Mutating an antibody Fv against a Streptomyces glyoxalase

The target is a glyoxalase from Streptomyces alboflavus: MSILKTYARLYADSVEQSLPLLQQLTGSDEPDFRFTDGEVQLVGIGDFLLFAGPPEERAKHMHGSATVVVADLDDLTETLLAAGAVITEAATPAPTGRYLYARHAGGPEVEYVEWTPELVRRVVPR

The starting antibody Fv, numbered sequentially along each chain, is: VH: EVQLVESGGGVVQPGRSLRLSCAASEFSFGYYEMHWVRQAPGKGLEWVALIDDDGDDKYYADSVKGRFTISRDNSKNTLYLQMNSLRAEDTAVYYCARHEFDMDFDGESTEVWGQGTTVTVSS VL: EIVMTQSPAFMSATPGDKVNISCKASQDRGSYVNWYQQKPGEAAIFIIQEAGSLAPGISPRFSGSGYGTDFTLTINNIESEDAAYYFCLQENLDGYTFGGGTKVEIK

Predicted complex (target, then binder):
């Protein structure tokens, strides 16, 4: 079980309004990934994960405090359950791999993601 | 439209070398992981090699490791496969492929293959 | 190297049939198995991503399932245009492996 990357989650009206500043701040011209879930665009850039879309739609993602990418989601799940966490959304496919949400005992709700091999090769330094 | 065009195939004797090229157009070539896949006559598909977007990471099938080298020149939008010490079992059509990752994931997968170039290794 | 064992190697189907093609991985691959269709003389096309996600433009008659080591491609209400070779592919950090292929013929 190893953490490969952690994203700070940001919520905005549109990618077009928000992305230029994030590109400047991170020094990254290209996102790590970009995809759409319904009316919400998700953009990973630097250490930020941007959720952009209509307020009502992006609010569906605001329950997560962070997005944490791990090498093995099954091993992570064992660790979380042993520590008293509750899986609030079971592992689900997404374009970047698969994700789940878990609420830590007495604490935050966090999105945990396992990336496809291709995305790991693209983003994770050796 | 996205295109991949392979070239460099031919008929050669065992032990010789060939270099395959794959010219890419209509997409940001340097952003994508690239692959070679081959298919022997009447046989199934065999993955051969991959190279990441900047060329730092390369991986090979066990059947070609030590004999084949994948490379790319992002300034020329070209992928290469150097094939040394060729064997009869290397006879195949060789395809280059852009793997599925697309930074504008709007619900579309955009894996693209070329039409292939034929390599025949016979004495 | 991870081995993908695909079965059957050959099947014949009648239009309207439901067809299942199996792949078994020699090691746990989670959901990182794709499916491809190849018609004679053509390049392969991508039909299923990550075990069960249908590729854009592909008929919903195709579906995929499985996790870990056992994976299935299903073709519902098979049509004559589905006559082709079908291949599974596992994706890993250090390489990829195709299954041996399944030739599907339509009567």
């Amino acid at each position: 079980m190893s953490i490969l990357k952690t994203y700070a989650r940001l919520y905005a009206d549109s990618v077009e309004q928000s992305l230029p500043l994030l590109q400047q701040l991170t020094g990254s011209d290209e996102p790590d990934f970009r995809f759409t879930d319904g009316e919400v665009q998700l953009v990973g850039i630097g250490d930020f994960l941007l959720f952009a879309g209509p307020p009502e739609e992006r609010a569906k993602h605001m329950h997560g405090s962070a997005t944490v990418v791990v090498a093995d989601l099954d091993d992570l799940t064992e660790t979380l359950l042993a520590a008293g966490a509750v899986i609030t959304e079971a592992a689900t496919p997404a374009p970047t791999g698969r994700y789940l949400y878990a609420r830590h005992a007495g604490g935050p709700e966090v999105e945990y993601v396992e990336w496809t091999p291709e995305l790991v090769r693209r983003v994770v330094p050796r | 439209e996205v295109q991949l065009v392979e070239s460099g195939g031919g008929v050669v004797q065992p032990g010789r070398s060939l270099r395959l090229s794959c010219a890419a157009s209509e997409f940001s070539f340097g952003y994508y992981e690239m692959h070679w896949v081959r298919q022997a006559p009447g046989k199934g598909l065999e993955w051969v090699a991959l190279i990441d977007d900047d060329g730092d990471d390369k991986y090979y099938a066990d059947s070609v490791k030590g004999r084949f080298t994948i490379s790319r020149d992002n300034s020329k939008n070209t992928l290469y496969l150097q094939m040394n010490s060729l064997r009869a079992e290397d006879t195949a059509v060789y395809y280059c492929a852009r793997h599925e990752f697309d930074m504008d994931f709007d619900g579309e997968s955009t894996e693209v293959w070329g039409q292939g170039t034929t390599v025949t290794v016979s004495s | 190297e991870i081995v993908m064992t695909q079965s059957p190697a050959f099947m014949s189907a009648t239009p309207g049939d439901k067809v299942n093609i199996s792949c078994k991985a020699s090691q746990d691959r989670g959901s990182y198995v794709n499916w491809y269709q190849q018609k004679p003389g053509e390049a392969a096309i991508f039909i299923i991503q990550e075990a069960g996600s249908l590729a854009p433009g592909i008929s919903p008659r195709f579906s995929g399932s499985g996790y870990g080591t056992d994976f299935t491609l299903t073709i519902n209400n098979i049509e004559s245009e589905d006559a082709a070779y079908y291949f599974c592919l596992q994706e890993n950090l250090d390489g990829y492996t195709f299954g041996g292929g399944t030739k599907v013929e339509i009567k």

Every structure and binding change here is a computed prediction, not a measurement.

What happens on mutating heavy Asp57 to Lys? This CDR-H2 aspartate lies against target Arg126 and forms a salt bridge with it. Predicted binding is essentially unchanged, so the starting design remains the baseline. The lysine rests on target Arg121 and hydrogen bonds to the backbone of target Arg121 and Val124, which may offset the lost salt bridge.

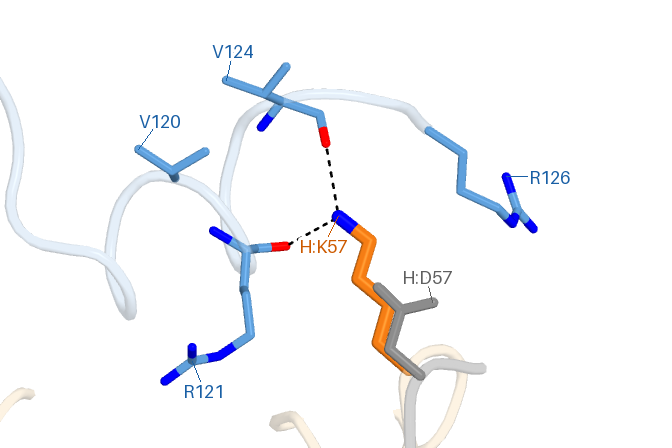
Heavy Asp57 to Lys, with the old side chain gray, the new one orange, and target Val120, Arg121, Val124 and Arg126 blue. Dashes in these pictures mark polar contacts in a single prediction; the discussion ignores those that don't recur across predictions.

What about heavy Asp53 to Asn, heavy Asp106 to Trp and light Ser53 to Asn together? Heavy Asp53 pairs with target Arg122, heavy Asp106 grazes target Thr36, and light Ser53 has no consistent partner. The set is predicted to be harmless but no help, and is not kept. The tryptophan settles against target Phe35, Ala94 and Pro95, while the Arg122 salt bridge disappears and heavy Phe101 loses its packing. Gains and losses may cancel.

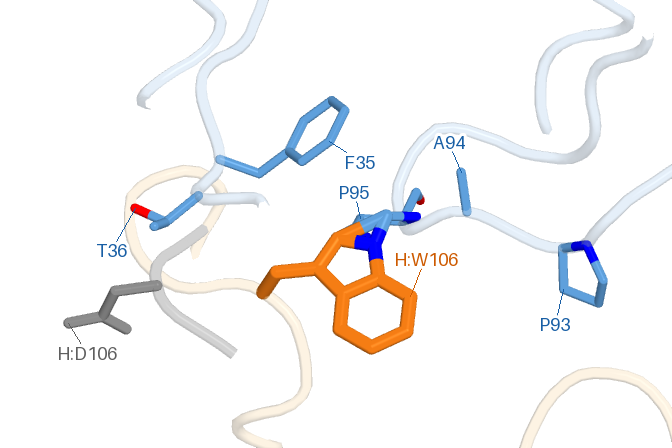
Heavy Asp106 to Trp beside target Phe35, Thr36, Pro93, Ala94 and Pro95.

How does heavy Asp52 to Val fare? This CDR-H2 aspartate makes no lasting contact with the target. The variant ranks far higher and becomes the baseline. The valine presses against target Arg121, and heavy Phe105 reaches target Leu119, though some contacts with target Glu30 and Glu118 go. Arginine has a hydrocarbon stem below its charged tip, and a small nonpolar neighbor probably suits it better than an unpaired acid.

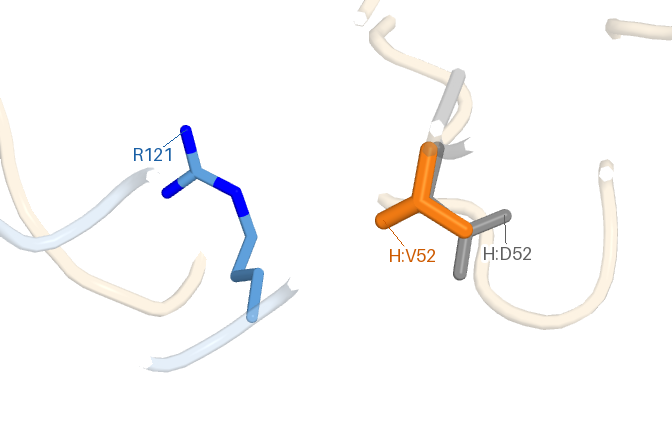
Heavy Asp52 to Val next to target Arg121.

Does light Asn92 to Asp make a difference? This CDR-L3 residue hydrogen bonds to target Arg121 through its backbone. Predicted binding is reduced, and the asparagine stays. The backbone bond survives, and heavy Phe105 shifts from target Leu119 to Phe35, so the contacts offer no clear explanation.

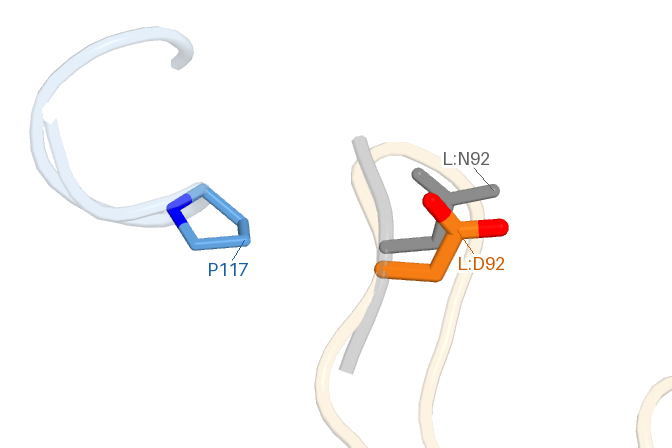
Light Asn92 to Asp near target Pro117.

What comes of combining heavy Asp53 to Glu, light Leu93 to Tyr and light Tyr96 to Ile? The aspartate forms a salt bridge with target Arg122. The leucine covers target Pro117 and Val120, and both its backbone and the tyrosine hydrogen bond to target Arg121. This variant ranks far lower and is dropped. It cannot be placed reliably on the target, so disruption around Arg121 is only a guess.

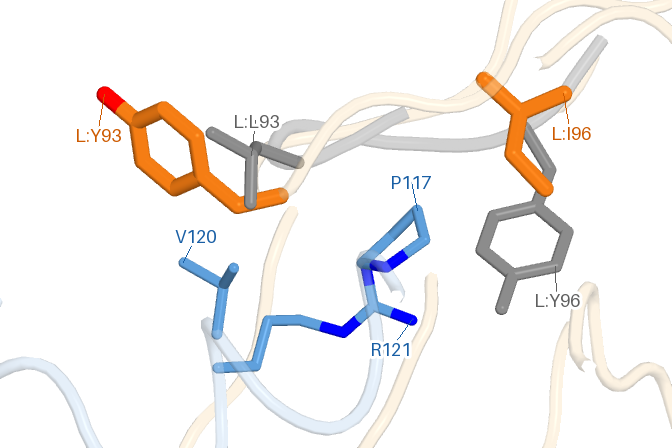
Light Leu93 to Tyr and light Tyr96 to Ile, with target Pro117, Val120 and Arg121.

What do heavy Met103 to Arg, light Gly30 to Arg and light Leu93 to Val do together? The CDR-H3 methionine touches target Glu30 and Pro31 and pairs backbone to backbone with target Arg34. The CDR-L1 glycine has no regular partner, and the leucine sits on target Pro117 and Val120. Predicted binding is improved, and all three join the baseline.

Light Arg30 forms salt bridges with target Asp72 and Glu114 and bonds to the backbone of target Ala71. Heavy Arg103 keeps the backbone pairing and adds a bond to the backbone of target Pro31, while light Val93 preserves the leucine's contacts. The new salt bridges are a plausible cause, though this variant cannot separate the mutations.

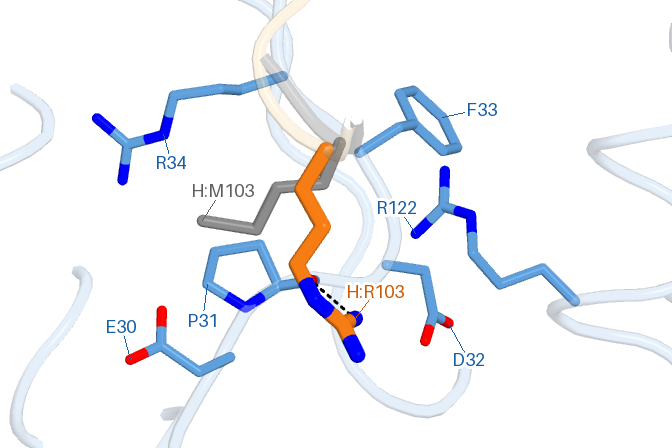
Heavy Met103 to Arg alongside target Glu30 through Arg34, and Arg122.

How do heavy Tyr31 to Lys, heavy Asp57 to Leu and light Tyr96 to His play out? In the baseline, heavy Tyr31 hydrogen bonds to target Glu30, heavy Asp57 leans on target Arg126, and light Tyr96 touches and bonds to target Arg121. The combination is computed to be favorable and is carried forward. The leucine spans target Arg121 and Arg126, the histidine retains the bond to Arg121, and the lysine finds no stable partner. More nonpolar cover for the arginine stems may be the benefit, but the credit belongs to the set.

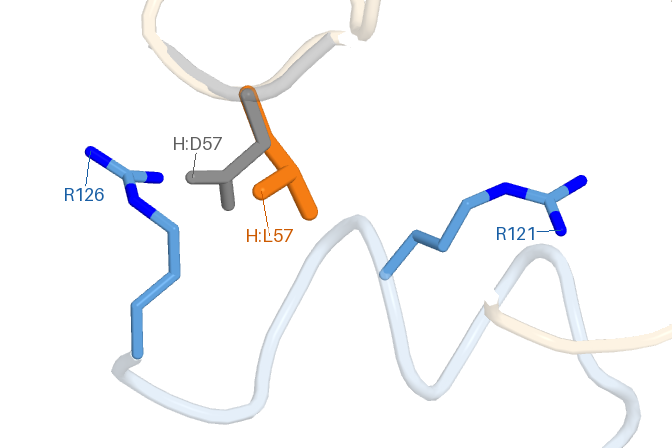
Heavy Asp57 to Leu with target Arg121 and Arg126.

What is the effect of light Arg30 to Gln? The arginine bridges target Asp72 and Glu114 and bonds to the backbone of target Ala71. Predicted binding is sharply reduced, so the baseline stands. Glutamine manages only a hydrogen bond to target Glu114, and CDR-H3 loses contacts along target Arg34 to Thr36. This acidic patch seems to call for a positive charge, which a neutral amide cannot supply.

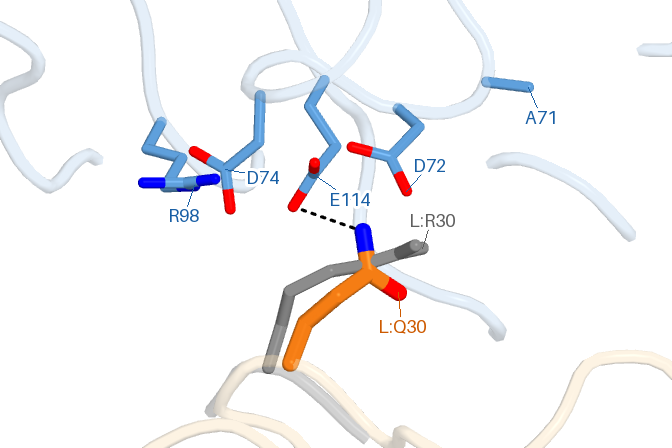
Light Arg30 to Gln among target Ala71, Asp72, Asp74, Arg98 and Glu114.

And next door, light Arg29 to Leu? This arginine only brushes target Pro117. The mutation is predicted to be harmful and is left behind. The leucine has no persistent contact, and heavy Arg103 and Phe105 lose their backbone bonds to target Arg34. The effect looks indirect, perhaps acting through the shape of CDR-L1 or the way the antibody sits.

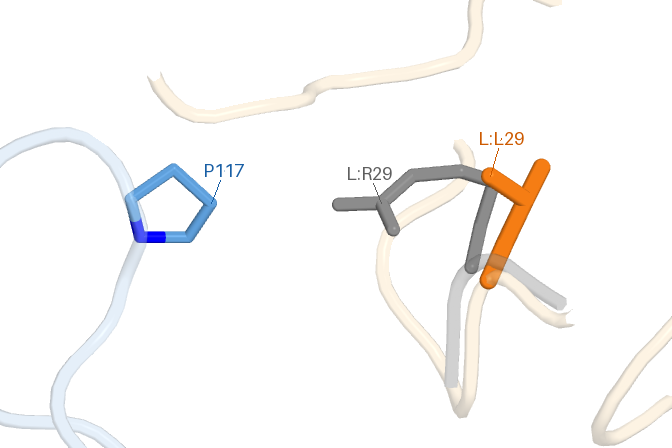
Light Arg29 to Leu near target Pro117.

What follows from heavy Leu50 to Pro, heavy Phe101 to Trp and light Tyr32 to Trp? The leucine lies against target Arg121, and the phenylalanine skims target Glu118 and Arg122. The tyrosine packs and hydrogen bonds along target Glu114 to Pro117. The trio is computed to be strongly unfavorable and is discarded. Light Trp32 makes broad contact, but heavy Pro50 leaves target Arg121, heavy Trp101 just grazes target Pro95, and the backbone pairing with target Arg34 breaks. Proline may distort its strand, though either tryptophan could share the blame.

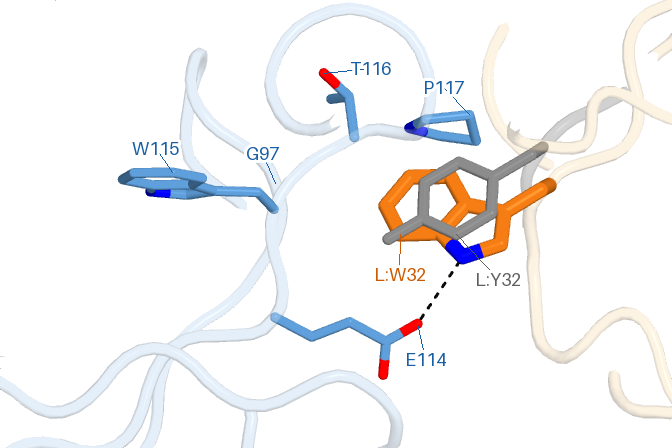
Light Tyr32 to Trp with target Gly97 and Glu114 through Pro117.

Where does heavy Asp106 to Thr lead? By now this CDR-H3 aspartate rests on target Phe35 and Thr36, hydrogen bonding to both the backbone and side chain of Thr36. The variant ranks lower and is not adopted. Threonine holds none of these contacts, and heavy Phe105 loses its backbone bond to target Arg34. The carboxylate probably helps fasten the loop to this target strand.

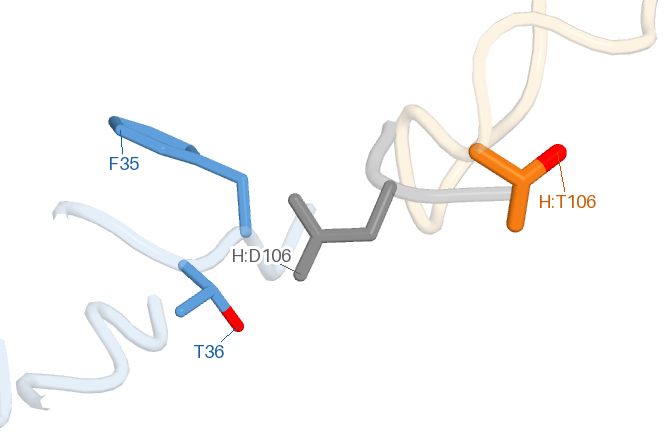
Heavy Asp106 to Thr beside target Phe35 and Thr36.

How about heavy Val52 to Pro, heavy Leu57 to Arg and heavy Asp102 to Gly? The valine and leucine both touch target Arg121, the leucine also meets target Arg126, and the aspartate's backbone bonds to target Arg122. Together they reduce predicted binding, and the baseline holds. The proline scarcely reaches Arg121, the new arginine trades packing there for bonds to the target backbone, and the glycine keeps the bond to Arg122. Thinner packing around Arg121 or a floppier CDR-H3 could be responsible.

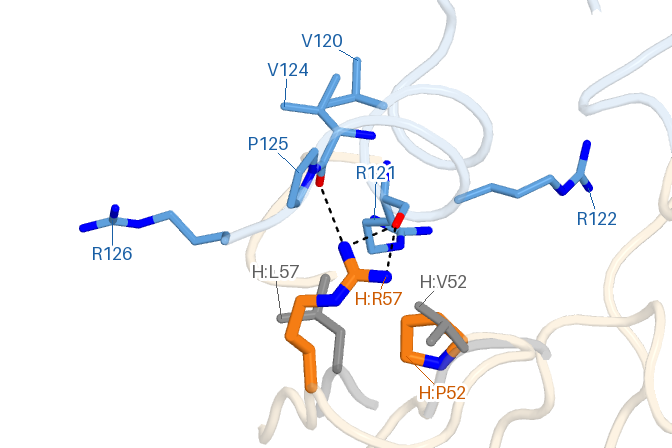
Heavy Leu57 to Arg and heavy Val52 to Pro, with target residues including Arg121, Val124 and Arg126.

What does heavy Leu57 to Pro do alone? The leucine lies across target Arg121 and Arg126. This mutation is computed to be unfavorable, so leucine stays. Proline touches Arg121 but misses Arg126, and CDR-H3 loses its backbone pairing with target Arg34. A shorter reach and a constrained backbone are both plausible causes.

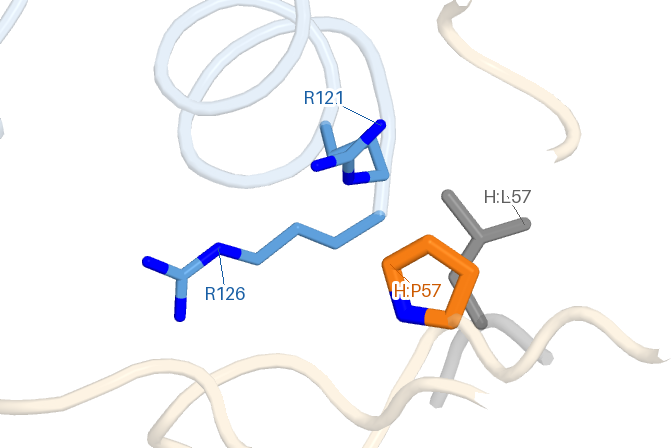
Heavy Leu57 to Pro with target Arg121 and Arg126.

What if heavy Leu50 to Ala, heavy Tyr59 to Trp and light Arg30 to Val come together? Both heavy chain residues flank target Arg121, while light Arg30 pairs with target Asp72 and Glu114. The variant ranks much lower and is set aside. Its modelled position is too uncertain to read contacts from. Removing the light Arg30 charge fits the glutamine result, but the other mutations may contribute.

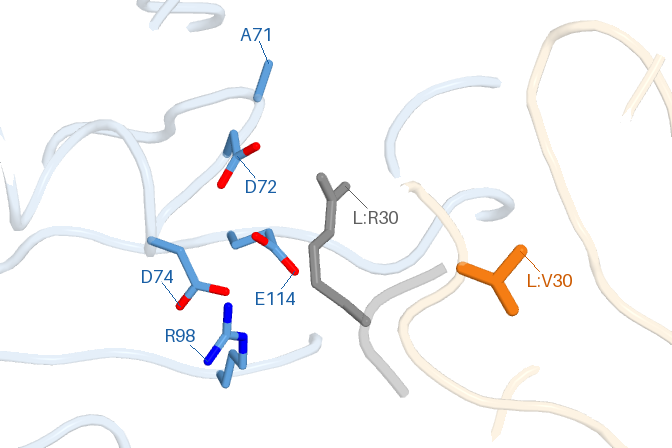
Light Arg30 to Val, laid onto the baseline's pose, with target Ala71, Asp72, Asp74, Arg98 and Glu114.

How does heavy Asp106 to Leu compare? The aspartate again starts out touching target Phe35 and hydrogen bonding to target Thr36. Leucine is predicted to be harmful and is not kept. It makes no sustained contact, and heavy Phe105 loses its backbone bond to target Arg34, as with threonine. The lost hydrogen bonds probably matter. Tryptophan was tolerated here earlier, but alongside other mutations and before the aspartate had formed those bonds.

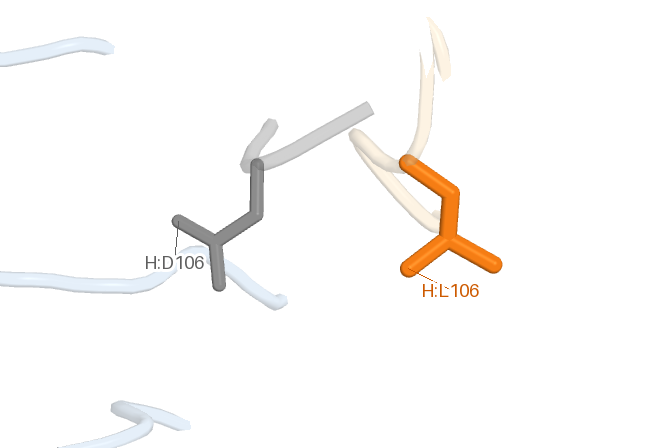
Heavy Asp106 to Leu, with the baseline laid onto the new pose and no target residue near enough to draw.

What about light Arg29 to Pro? The arginine has only its glancing contact with target Pro117. Predicted binding is greatly reduced, and the arginine stays. Proline does not engage the target, and heavy Phe105 and Asp106 lose their bonds to the target backbone. As with leucine, the cause seems indirect, and proline's rigidity may further disturb CDR-L1.

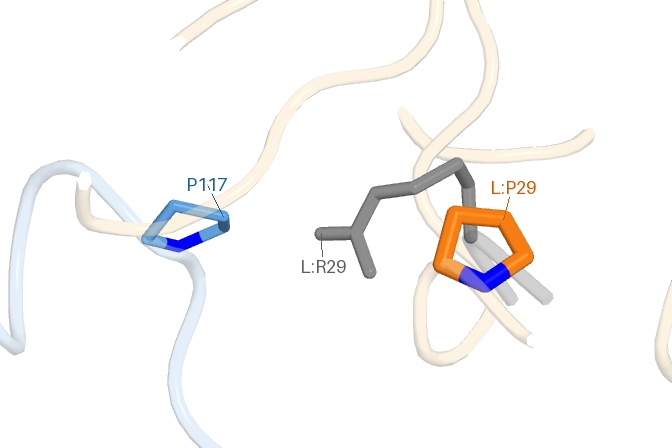
Light Arg29 to Pro near target Pro117.

The best design is the standing baseline, which ranks far higher than the start and has a confidently predicted interface. Its heavy chain carries Tyr31 to Lys, Asp52 to Val, Asp57 to Leu and Met103 to Arg. Its light chain carries Gly30 to Arg, Leu93 to Val and Tyr96 to His.

Its sequence is: VH: EVQLVESGGGVVQPGRSLRLSCAASEFSFGKYEMHWVRQAPGKGLEWVALIVDDGDLKYYADSVKGRFTISRDNSKNTLYLQMNSLRAEDTAVYYCARHEFDRDFDGESTEVWGQGTTVTVSS VL: EIVMTQSPAFMSATPGDKVNISCKASQDRRSYVNWYQQKPGEAAIFIIQEAGSLAPGISPRFSGSGYGTDFTLTINNIESEDAAYYFCLQENVDGHTFGGGTKVEIK

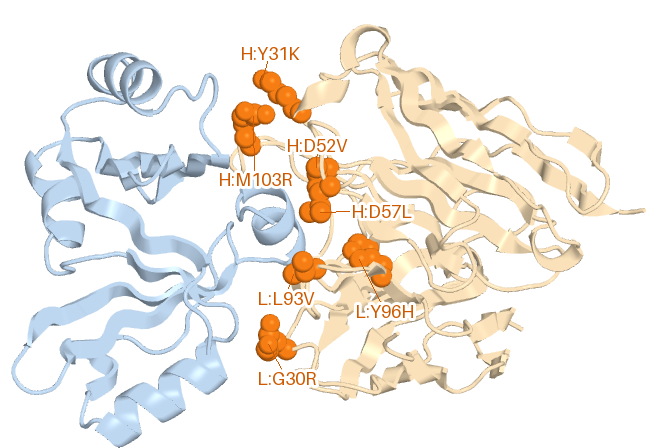
The final complex, with the target pale blue, the binder pale orange and the side chains that differ from the start as orange spheres.

The predictions favor a binder that holds three parts of this target. The first is the helix bearing target Arg121, which suits nonpolar side chains at heavy 50, 52 and 57 alongside heavy Tyr59, with valine at heavy 52 the best supported choice. Heavy Glu33 supplies the countercharge and light His96 a hydrogen bond, while light Tyr32 and Val93 cover nearby target Pro117.

The second is the acidic pair of target Asp72 and Glu114, which favors a long, positive side chain at light 30. The third is the target strand from Phe33 to Thr36, where heavy Arg103 and Phe105 pair through their backbones and heavy 106 favors an aspartate that can accept hydrogen bonds.

The predictions argue against neutralizing light Arg30, putting an acid at light 92, or swapping heavy Asp106 for threonine or leucine. Every variant that adds a proline ranks lower. They also favor keeping light Arg29, even though it hardly meets the target.